Design review of an antibody Fv against ribosomal protein bL17

The target was bL17, a protein of the large subunit of the bacterial ribosome. The site was a mostly helical surface, with adjoining loops, that mixed acidic, basic and nonpolar side chains. Every structure and every effect on binding described here is a prediction from computation, and none was measured.

Target sequence: MPRPKKGPRLGGSPSHQRKILANLAAQLIVHERITTTTAKAKLLRPYVEKIITKAKRGDLHARRLVLRKIPDADVVTKLFDEVGPRYAERPGGYTRITRVGPRRGDGAEQAIIELV

Starting Fv: VH: DVQLQESGPSLVKPSQTLSLTCSVTGDTKFFFLWSWIRKFPGNRLEYMGFVRSSGSATYNPSLKSRISITRDTSKNQYYLDLNSVTTEDTATYYCANITSGYWGQGTLVTVSA VL: DIVLTQSPATLSVTPGNSVSLSCRASQSVSYRLHWYQQKSHESPRLLIKYIDERMSGIPSRFSGSGSGTDFTLSINSVETEDFGMYFCQQFMNGQLTFGGGTKLEIK

The predicted pose of the binder on its target:
């Protein structure tokens, strides 16, 4: 009996979803606040918080693992040299999601996701 | 397409305050350690300090009693103030973002009577 | 206070030969060791960050290696434009220091 997928989905293949999340994570690290659909924000939060936790470790292995996910060296440098150290004393919960209602046009539920 | 440019006096008298401005143009989304570095005669580089995007600053302990680095995000500028200068402060002063590798051209400041 | 000691102070080389420049830290800087080049009358130029990550536009003849306290910048087949000063730089725990430099000059 096939097992249905769990949790929110963005559609398309798993590798396509990872590309979307990697781009959103990069945007969040750079801008520290982004607006996207609520579905994307909910998927992004655990993805980017795992990446921030690796940046708190701050070792070379962690840096290389994150570069495989987000191959933009400038983004990863900000993540490891500023964002990670910022949360050194915080055990988790580095992001906040605030719903902002449906967007014009297609009515998709929008949310702000931001670094706390 | 990012440029940093130092501006300020080229000559300062002993006991005065050296004040420099770094003007930044272009995309600064990856700039988060807004630094001042100086090069002495004889090619020795000295980190002076930086200000973070948050506004908090960290200084070289040897300068901590007489240095201030501040930032004006509305002008995309940051500043160095070095108090009570002596002839030993004669150097080429650079503004830089160390983590991205962008440096200004440098400005020679001579401290003499 | 983390001191970076570079050796040799001066390195004379004939173009075409390969060289290695040493940087030793007084205590571990983990992987947070970077290399700069500075030619006469120019600003420092970041060559390599995080031991071995070559910056965009830096020729492949430049490479970095090491870990912890011992680091090496290697230049394979030195070209005439490579002569100048080379500095290592570290940034651990809010402490940023430069090495004293190695002057690479024509033999």
């Amino acid at each position: 009996m096939p097992r249905p997928k769990k949790g929110p989905r963005l559609g398309g293949s798993p590798s396509h979803q990872r590309k979307i999340l990697a781009n959103l994570a990069a945007q969040l690290i750079v801008h520290e606040r982004i607006t996207t659909t609520t579905a994307k924000a909910k998927l992004l939060r655990p993805y980017v918080e795992k990446i921030i936790t690796k940046a708190k470790r701050g070792d070379l292995h962690a840096r290389r693992l994150v570069l495989r996910k987000i191959p933009d060296a400038d983004v990863v440098t900000k993540l490891f040299d500023e964002v990670g150290p910022r949360y050194a004393e915080r055990p988790g919960g580095y992001t906040r999601i605030t719903r902002v209602g449906p967007r014009r046009g297609d009515g998709a539920e929008q949310a702000i996701i931001e670094l706390v | 397409d990012v440029q940093l440019q130092e501006s300020g006096p080229s000559l300062v008298k002993p006991s005065q305050t050296l004040s420099l401005t770094c003007s930044v143009t272009g995309d600064t989304k990856f700039f988060f350690l807004w630094s001042w570095i100086r090069k002495f005669p004889g090619n020795r580089l000295e980190y002076m300090g930086f200000v973070r995007s948050s506004g908090s600053a960290t200084y070289n302990p040897s300068l901590k009693s007489r240095i201030s680095i501040t930032r004006d995000t509305s002008k995309n500028q940051y500043y160095l103030d070095l108090n009570s200068v002596t002839t030993e402060d004669t150097a080429t002063y650079y503004c830089a973002n160390i983590t991205s590798g962008y440096w200004g051209q440098g400005t020679l400041v001579t401290v003499s009577a | 206070d983390i001191v970076l000691t570079q050796s040799p102070a001066t390195l004379s080389v004939t173009p075409g030969n390969s060289v290695s420049l040493s940087c030793r830290a007084s205590q571990s800087v983990s992987y947070r060791l970077h290399w700069y080049q500075q030619k006469s009358h120019e600003s420092p130029r970041l060559l390599i960050k995080y031991i071995d990550e070559r910056m965009s536009g830096i020729p492949s003849r430049f490479s970095g290696s090491g870990s912890g306290t011992d680091f090496t910048l290697s230049i394979n087949s030195v070209e005439t434009e490579d002569f100048g000063m080379y500095f290592c730089q570290q940034f651990m725990n809010g402490q940023l220091t430069f090495g004293g430099g190695t002057k690479l000059e024509i033999k």

Numbering runs sequentially along each chain. Antibody residues carry the prefix VH or VL, and all others belong to the target. At the start, VH Phe30 lay against Val30, Asp74 and Val75, and VH Phe32 covered Thr77, Lys78, Asp81 and Glu82. VL Tyr31 sat over Gly58, Asp59, Leu60 and Arg63, while salt bridges joined VL to Arg63, Arg64 and Asp81.

Asparagine in place of VH Ser53 gave a better predicted binder than the starting design. This CDR-H2 serine had made no steady contact, and the asparagine only grazed Val30. VL Tyr50 also came to rest against Thr77, but these small changes did not clearly explain the gain. The variant became the best design so far.

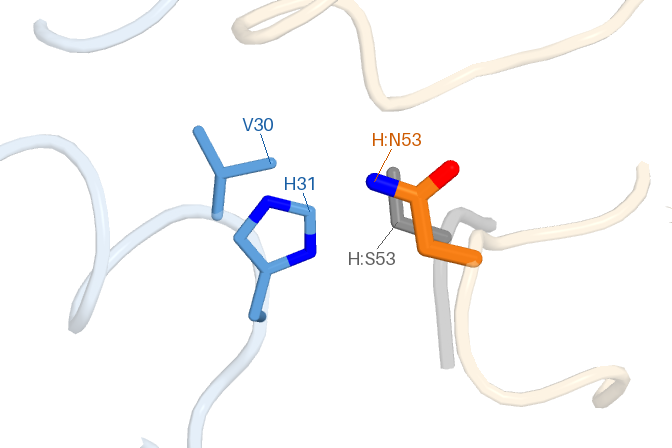
Asparagine in place of VH Ser53 near Val30 and His31, with the old side chain gray, the new one orange and target residues blue. In every panel, a dashed line is a polar contact in that particular model; a bond that most other predictions lack is treated as absent in the text.

With tryptophan in place of VH Phe30, valine in place of VH Leu33 and glutamate in place of VL Asp52, the Fv was a far poorer predicted binder. The phenylalanine had fitted against Val30, Asp72 and Val75, the leucine had brushed Glu82, and the aspartate had paired with Arg64. The variant could not be placed reliably and was dropped. The larger ring may have been hard to accommodate, but no single replacement could be blamed.

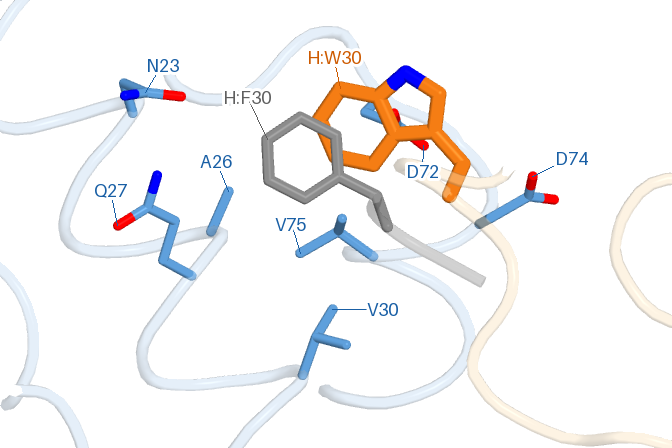
Tryptophan in place of VH Phe30, superimposed beside Val30, Asp72, Asp74 and Val75.

Phenylalanine in place of VH Arg52 made a poorer predicted binder. The CDR-H2 arginine had lain along Glu82 and formed a salt bridge with it, and without it the pose was uncertain. A neutral ring cannot balance a carboxylate's charge, which probably explained the loss. The arginine stayed.

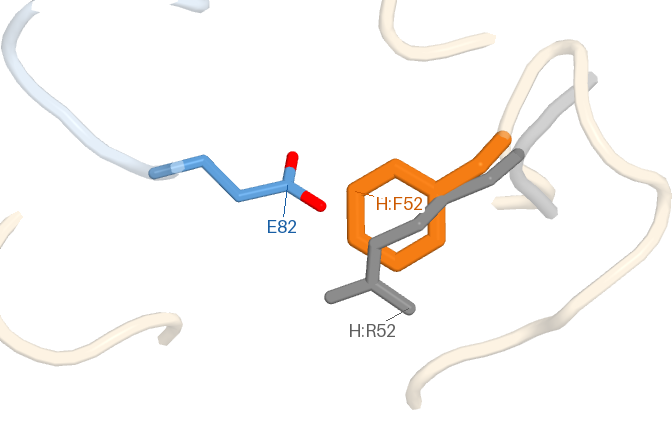
Phenylalanine in place of VH Arg52, superimposed beside Glu82.

The variant with leucine in place of VL Gly94 was a better predicted binder. Glycine had offered no steady contact from CDR-L3, whereas leucine reached Glu82 and Pro85. VL Phe91 also met Asp81, although VL Tyr50 left Thr77 and VH Arg52 came near the like charge of Arg86. Filling an empty edge of the interface seemed to outweigh those costs, and the leucine was carried forward.

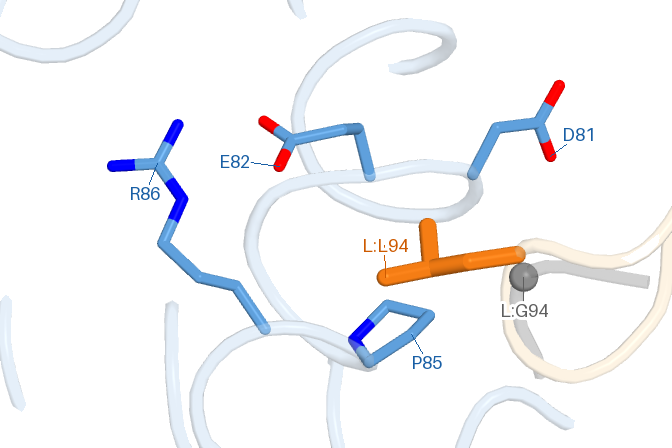
Leucine in place of VL Gly94, with Asp81, Glu82, Pro85 and Arg86.

Phenylalanine in place of VL Tyr50, together with glutamine in place of VL Glu53, produced a far poorer predicted binder. In CDR-L2, the tyrosine had touched Arg63 and hydrogen-bonded to Asp81, while the glutamate had only skimmed Arg63. No dependable pose emerged. Losing the hydroxyl or the negative charge could have mattered in this arrangement, and both original residues were kept.

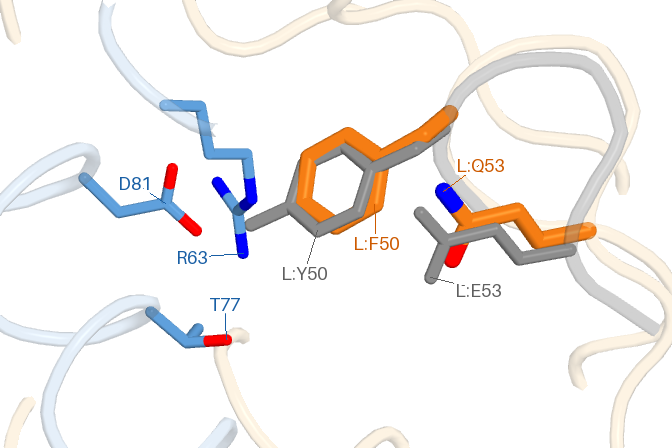
Phenylalanine in place of VL Tyr50 and glutamine in place of VL Glu53, with Arg63, Thr77 and Asp81.

When isoleucine stood in place of VH Phe32, the result was a far poorer predicted binder. The ring had spread across Thr77, Lys78, Asp81 and Glu82, and the variant had no trustworthy placement. In this pose, a smaller branched side chain presumably could not cover that stretch of helix. The replacement was set aside.

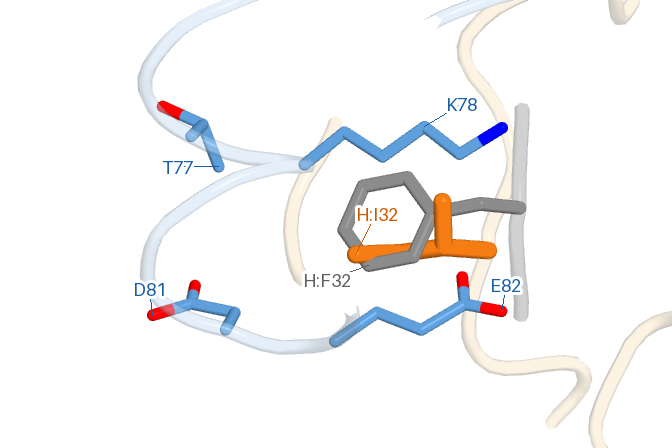
Isoleucine in place of VH Phe32, with Thr77, Lys78, Asp81 and Glu82.

Tyrosine in place of VH Leu33 and leucine in place of VH Asn53 yielded a better predicted binder. Where the old leucine had just reached Glu82, the tyrosine lay along Asp74, Thr77, Lys78 and Glu82, hydrogen-bonding to Glu82 and making a backbone hydrogen bond with Asp74. VH Leu53 only brushed Val30 and His31.

The pose also shifted. VH Phe30 moved from Val30 and Asp74 toward Ala26 and Gln27, and VH Phe32 left Thr77 and met Val30. The tyrosine, a broad ring with a polar tip, looked the likelier contributor, though it was not tested alone here. This became the best design so far.

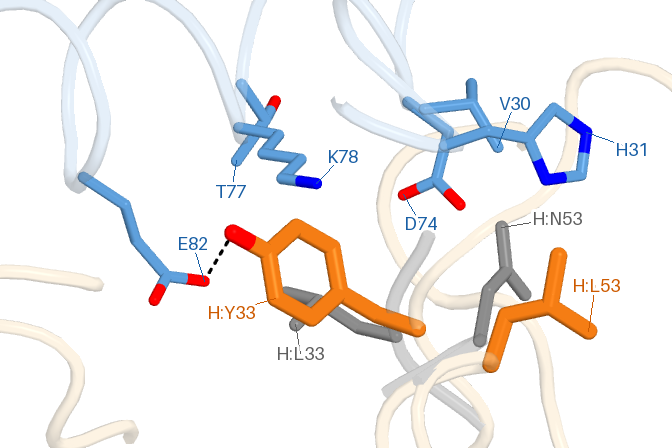
Tyrosine in place of VH Leu33 and leucine in place of VH Asn53, with Val30, His31, Asp74, Thr77, Lys78 and Glu82.

Isoleucine in place of VL Tyr50 left the Fv about as good a predicted binder as before. The tyrosine's hydrogen bond, by now to Arg63, disappeared, but isoleucine still rested on Leu60 and Arg63, and VL Leu94 gained contact with Asp81. Nonpolar packing apparently sufficed here in the shifted pose. With nothing gained, the tyrosine remained.

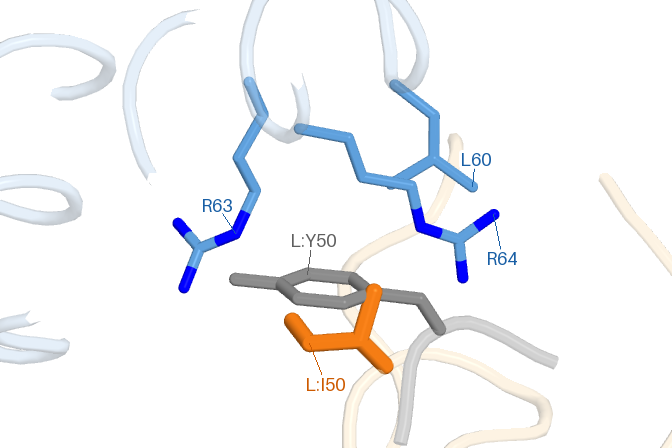
Isoleucine in place of VL Tyr50, with Leu60, Arg63 and Arg64.

A variant carrying leucine in place of VH Phe31 and isoleucine in place of VH Phe32 was a better predicted binder. VH position 31 stayed at the fringe of Asp74. The isoleucine kept the ring's contacts with Val30 and Lys78 and its backbone hydrogen bond with Asp74, and also nestled against that aspartate. VH Ser100 gained hydrogen bonds to Asp74 too.

The same isoleucine had been very costly earlier. VH Tyr33 now covered much of the helix, which may have made a ring at VH position 32 unnecessary, although the accompanying leucine could also have helped. Both replacements were adopted.

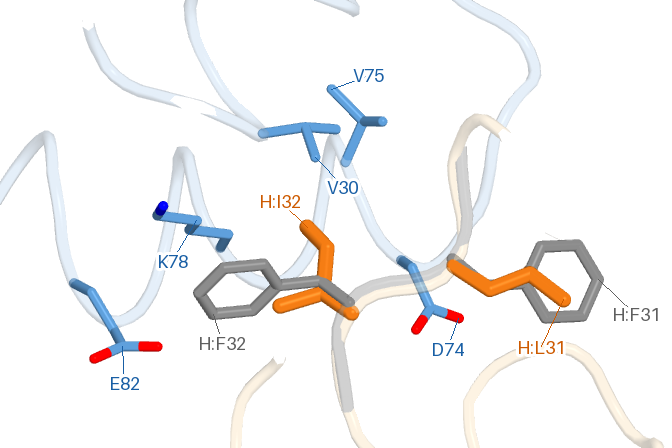
Leucine in place of VH Phe31 and isoleucine in place of VH Phe32, with Val30, Asp74, Val75 and Lys78.

Asparagine in place of both VH Leu53 and VH Ser54, with tyrosine in place of VH Thr99, gave a better predicted binder. The first asparagine remained marginal to Val30 and His31, and the second made no steady contact. In CDR-H3, the tyrosine stayed against Thr77 but lacked the threonine's hydrogen bond to Asp74. VL Tyr50 gained Leu67 and VL Phe91 gained Arg63, while VH Ser100 lost its backbone bond with Asp74 and VL Glu53 lost packing against Arg64. This mixed exchange gave no clear cause for the gain. The variant became the best design so far.

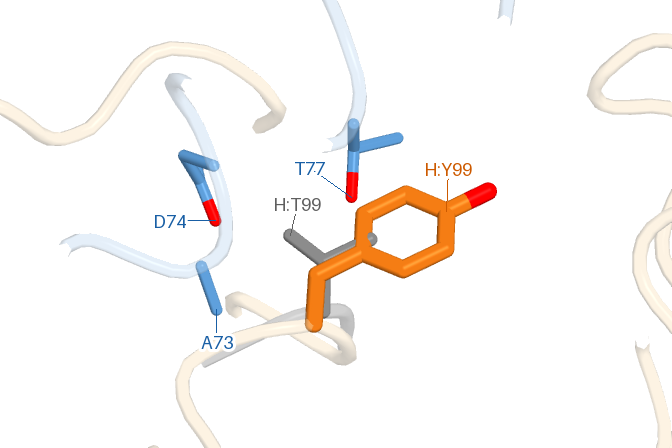
Tyrosine in place of VH Thr99, with Ala73, Asp74 and Thr77.

The Fv was a far poorer predicted binder with alanine in place of VH Tyr99 and isoleucine in place of VL Tyr31. Alanine still touched Thr77 and added Asp74. In CDR-L1, isoleucine kept Asp59 and Leu60 but lost the tyrosine's hydrogen bonds to Arg63 and the Gly58 backbone. The pose shifted, parting VL Tyr50 from Leu60 and VH Tyr33's ring from Asp74. The lost polar anchoring was a plausible cause, though not an isolated one, and neither replacement was kept.

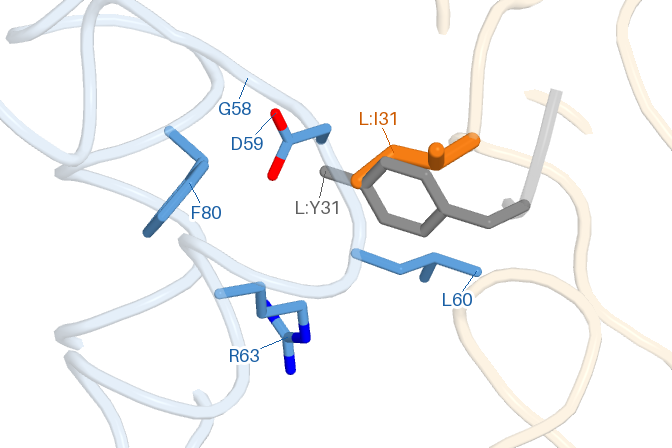
Isoleucine in place of VL Tyr31, with Gly58, Asp59, Leu60 and Arg63.

Threonine in place of VH Tyr33 resulted in a poorer predicted binder. It preserved the backbone hydrogen bond with Asp74 and added one from its side chain, but gave up Thr77, Lys78 and Glu82. VH Ser100 also lost its bond to Asp74. This single replacement suggested that a local hydrogen bond could not substitute for the tyrosine's reach along the helix, so the tyrosine stayed.

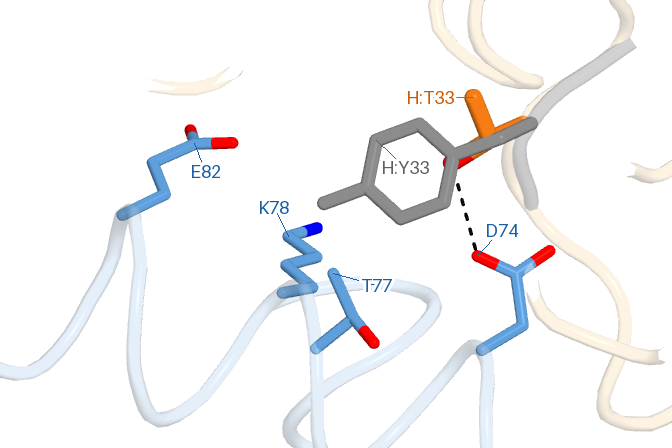
Threonine in place of VH Tyr33, with Asp74, Thr77, Lys78 and Glu82.

Combining arginine in place of VH Tyr33 with valine in place of VH Tyr99 made a poorer predicted binder. Arginine formed salt bridges with Asp81 and Glu82 but no longer lay against Lys78. Valine touched Ala73 and Asp74 as well as Thr77. Meanwhile, VH Ser100, VL Tyr50 and VL Phe91 lost contacts. Matching the acidic patch with charge apparently did not make up for removing the rings, and the pair was dropped.

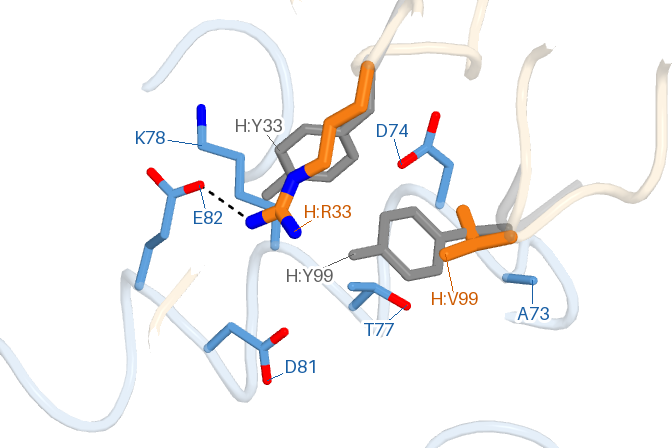
Arginine in place of VH Tyr33 and valine in place of VH Tyr99, with Ala73, Asp74, Thr77, Lys78, Asp81 and Glu82.

Arginine in place of VH Ser100, methionine in place of VL Tyr31 and phenylalanine in place of VL Leu94 added up to a far poorer predicted binder. The arginine traded a hydrogen bond to Asp74 for a salt bridge with Asp72, and phenylalanine touched Asp81 and Glu82 as leucine had. Methionine covered Asp59, Leu60 and Arg63 without the tyrosine's hydrogen bonds, and VL Tyr50 lost Leu60 and Leu67. Suspicion again fell on the missing hydroxyl, though the effects could not be separated. None was retained.

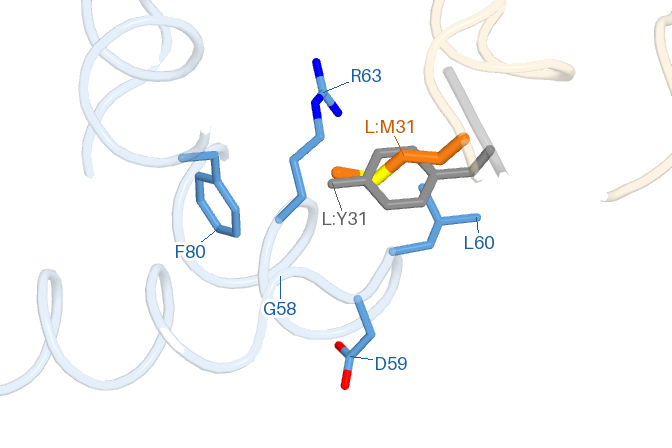
Methionine in place of VL Tyr31, with Gly58, Asp59, Leu60 and Arg63.

Phenylalanine in place of VH Tyr33, paired with arginine in place of VL Tyr31, was a far poorer predicted binder. Phenylalanine preserved the packing along the helix but could not hydrogen-bond to Glu82. Arginine kept only Leu60 and brought a positive charge close to Arg64, whose salt bridge with VL Asp52 broke. Repulsion probably compounded the loss of hydrogen bonds, and both tyrosines stayed.

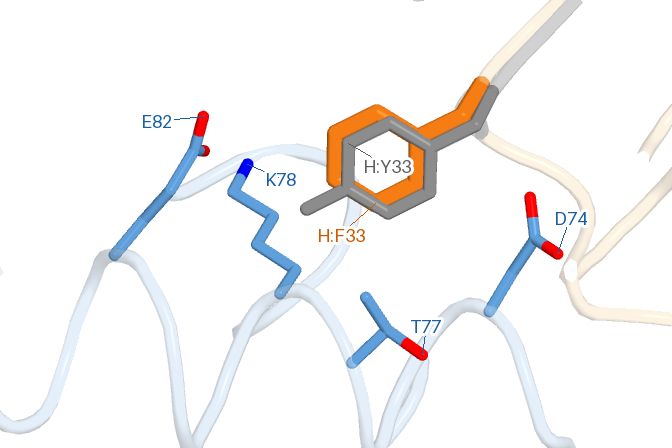
Phenylalanine in place of VH Tyr33, with Asp74, Thr77, Lys78 and Glu82.

With glutamine in place of both VH Leu31 and VL Asp52, the variant was a comparable predicted binder. The VH glutamine, like the leucine, hardly reached Asp74. The VL glutamine gave up the salt bridge with Arg64 and found no steady partner. That bridge seemed dispensable, perhaps because exposed charge pairs compete with water. The best design so far was unchanged.

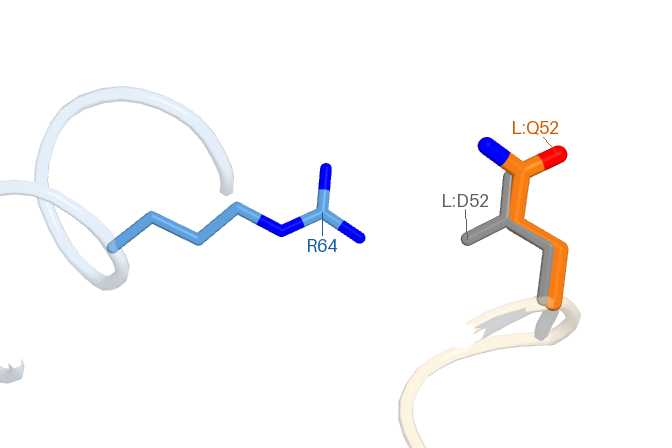
Glutamine in place of VL Asp52, with Arg64.

Isoleucine in place of VL Phe91 made neither a better nor a poorer predicted binder. The CDR-L3 ring had rested on Arg63, whereas isoleucine only grazed Asp81, and VL Tyr50 lost Leu67. Those contacts appeared to contribute little, and the replacement was not taken up.

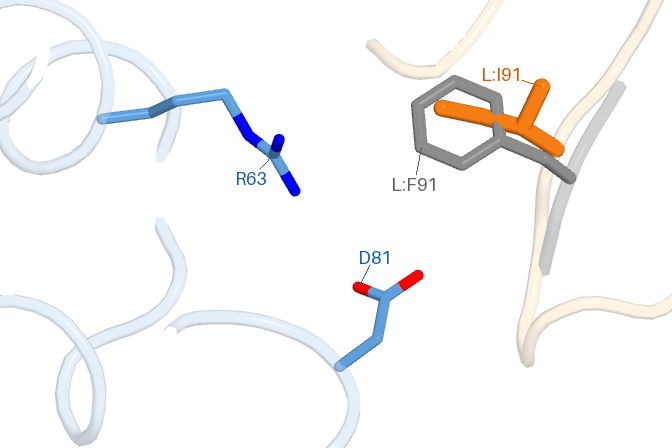
Isoleucine in place of VL Phe91, with Arg63 and Asp81.

Serine in place of both VL Asp52 and VL Leu94 gave a roughly equal predicted binder. The aspartate's bridge to Arg64 was again lost without evident cost. At VL position 94, a hydrogen bond to Asp81 replaced the leucine's packing against Asp81 and Glu82, suggesting that either kind of contact could serve. The variant was not adopted.

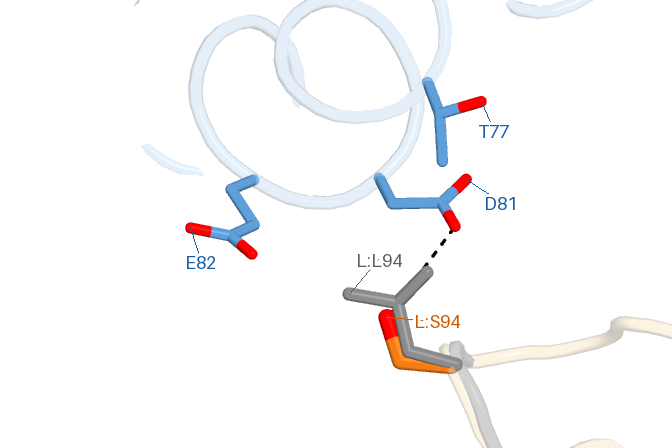
Serine in place of VL Leu94, with Thr77, Asp81 and Glu82.

The best design overall was the one that introduced VH Tyr99. It differed from the start by VH Leu31, Ile32, Tyr33, Asn53, Asn54 and Tyr99 and by VL Leu94, and it was a far better predicted binder, with a confidently modelled interface.

Final Fv: VH: DVQLQESGPSLVKPSQTLSLTCSVTGDTKFLIYWSWIRKFPGNRLEYMGFVRNNGSATYNPSLKSRISITRDTSKNQYYLDLNSVTTEDTATYYCANIYSGYWGQGTLVTVSA VL: DIVLTQSPATLSVTPGNSVSLSCRASQSVSYRLHWYQQKSHESPRLLIKYIDERMSGIPSRFSGSGSGTDFTLSINSVETEDFGMYFCQQFMNLQLTFGGGTKLEIK

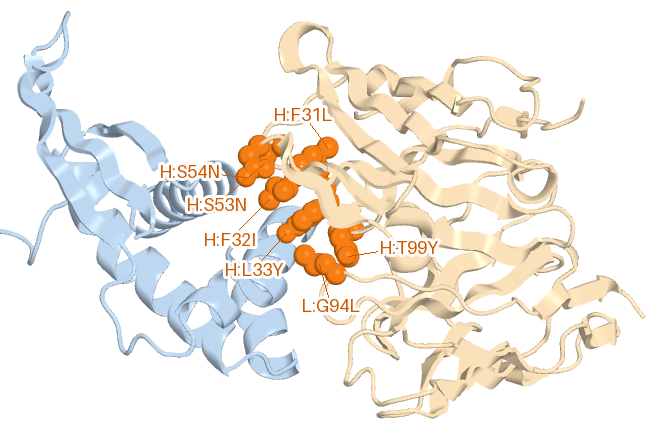
The whole final complex, with the target pale blue, the binder pale orange and side chains that differ from the start as orange spheres.

On this target, the predictions favored a tyrosine on each of two patches. VH Tyr33 spanned the helix from Asp74 to Glu82, where shortening it to threonine was costly. VL Tyr31 covered Asp59, Leu60 and Arg63 and hydrogen-bonded to Arg63 and the Gly58 backbone. Every variant lacking it was a far poorer predicted binder, though each carried other replacements.

Around these, the predictions favored arginine at VH position 52 for Glu82, and a side chain at VL position 94 able to reach Asp81 or Glu82. Asp74 was held by the backbone bonds of VH Ile32 and VH Tyr33 and by polar contacts from VH Asn97 and VH Ser100. VH Phe30, VH Ile32 and VH Tyr99 supplied packing, although their individual worth in the final pose was unresolved. VH position 31 and VL positions 50, 52 and 91 tolerated the changes tried in the shifted pose.

The predictions argued against placing positive charge near Arg64, trading the anchoring tyrosines for new salt bridges, and removing the ring at VH position 32 before another residue covered the helix.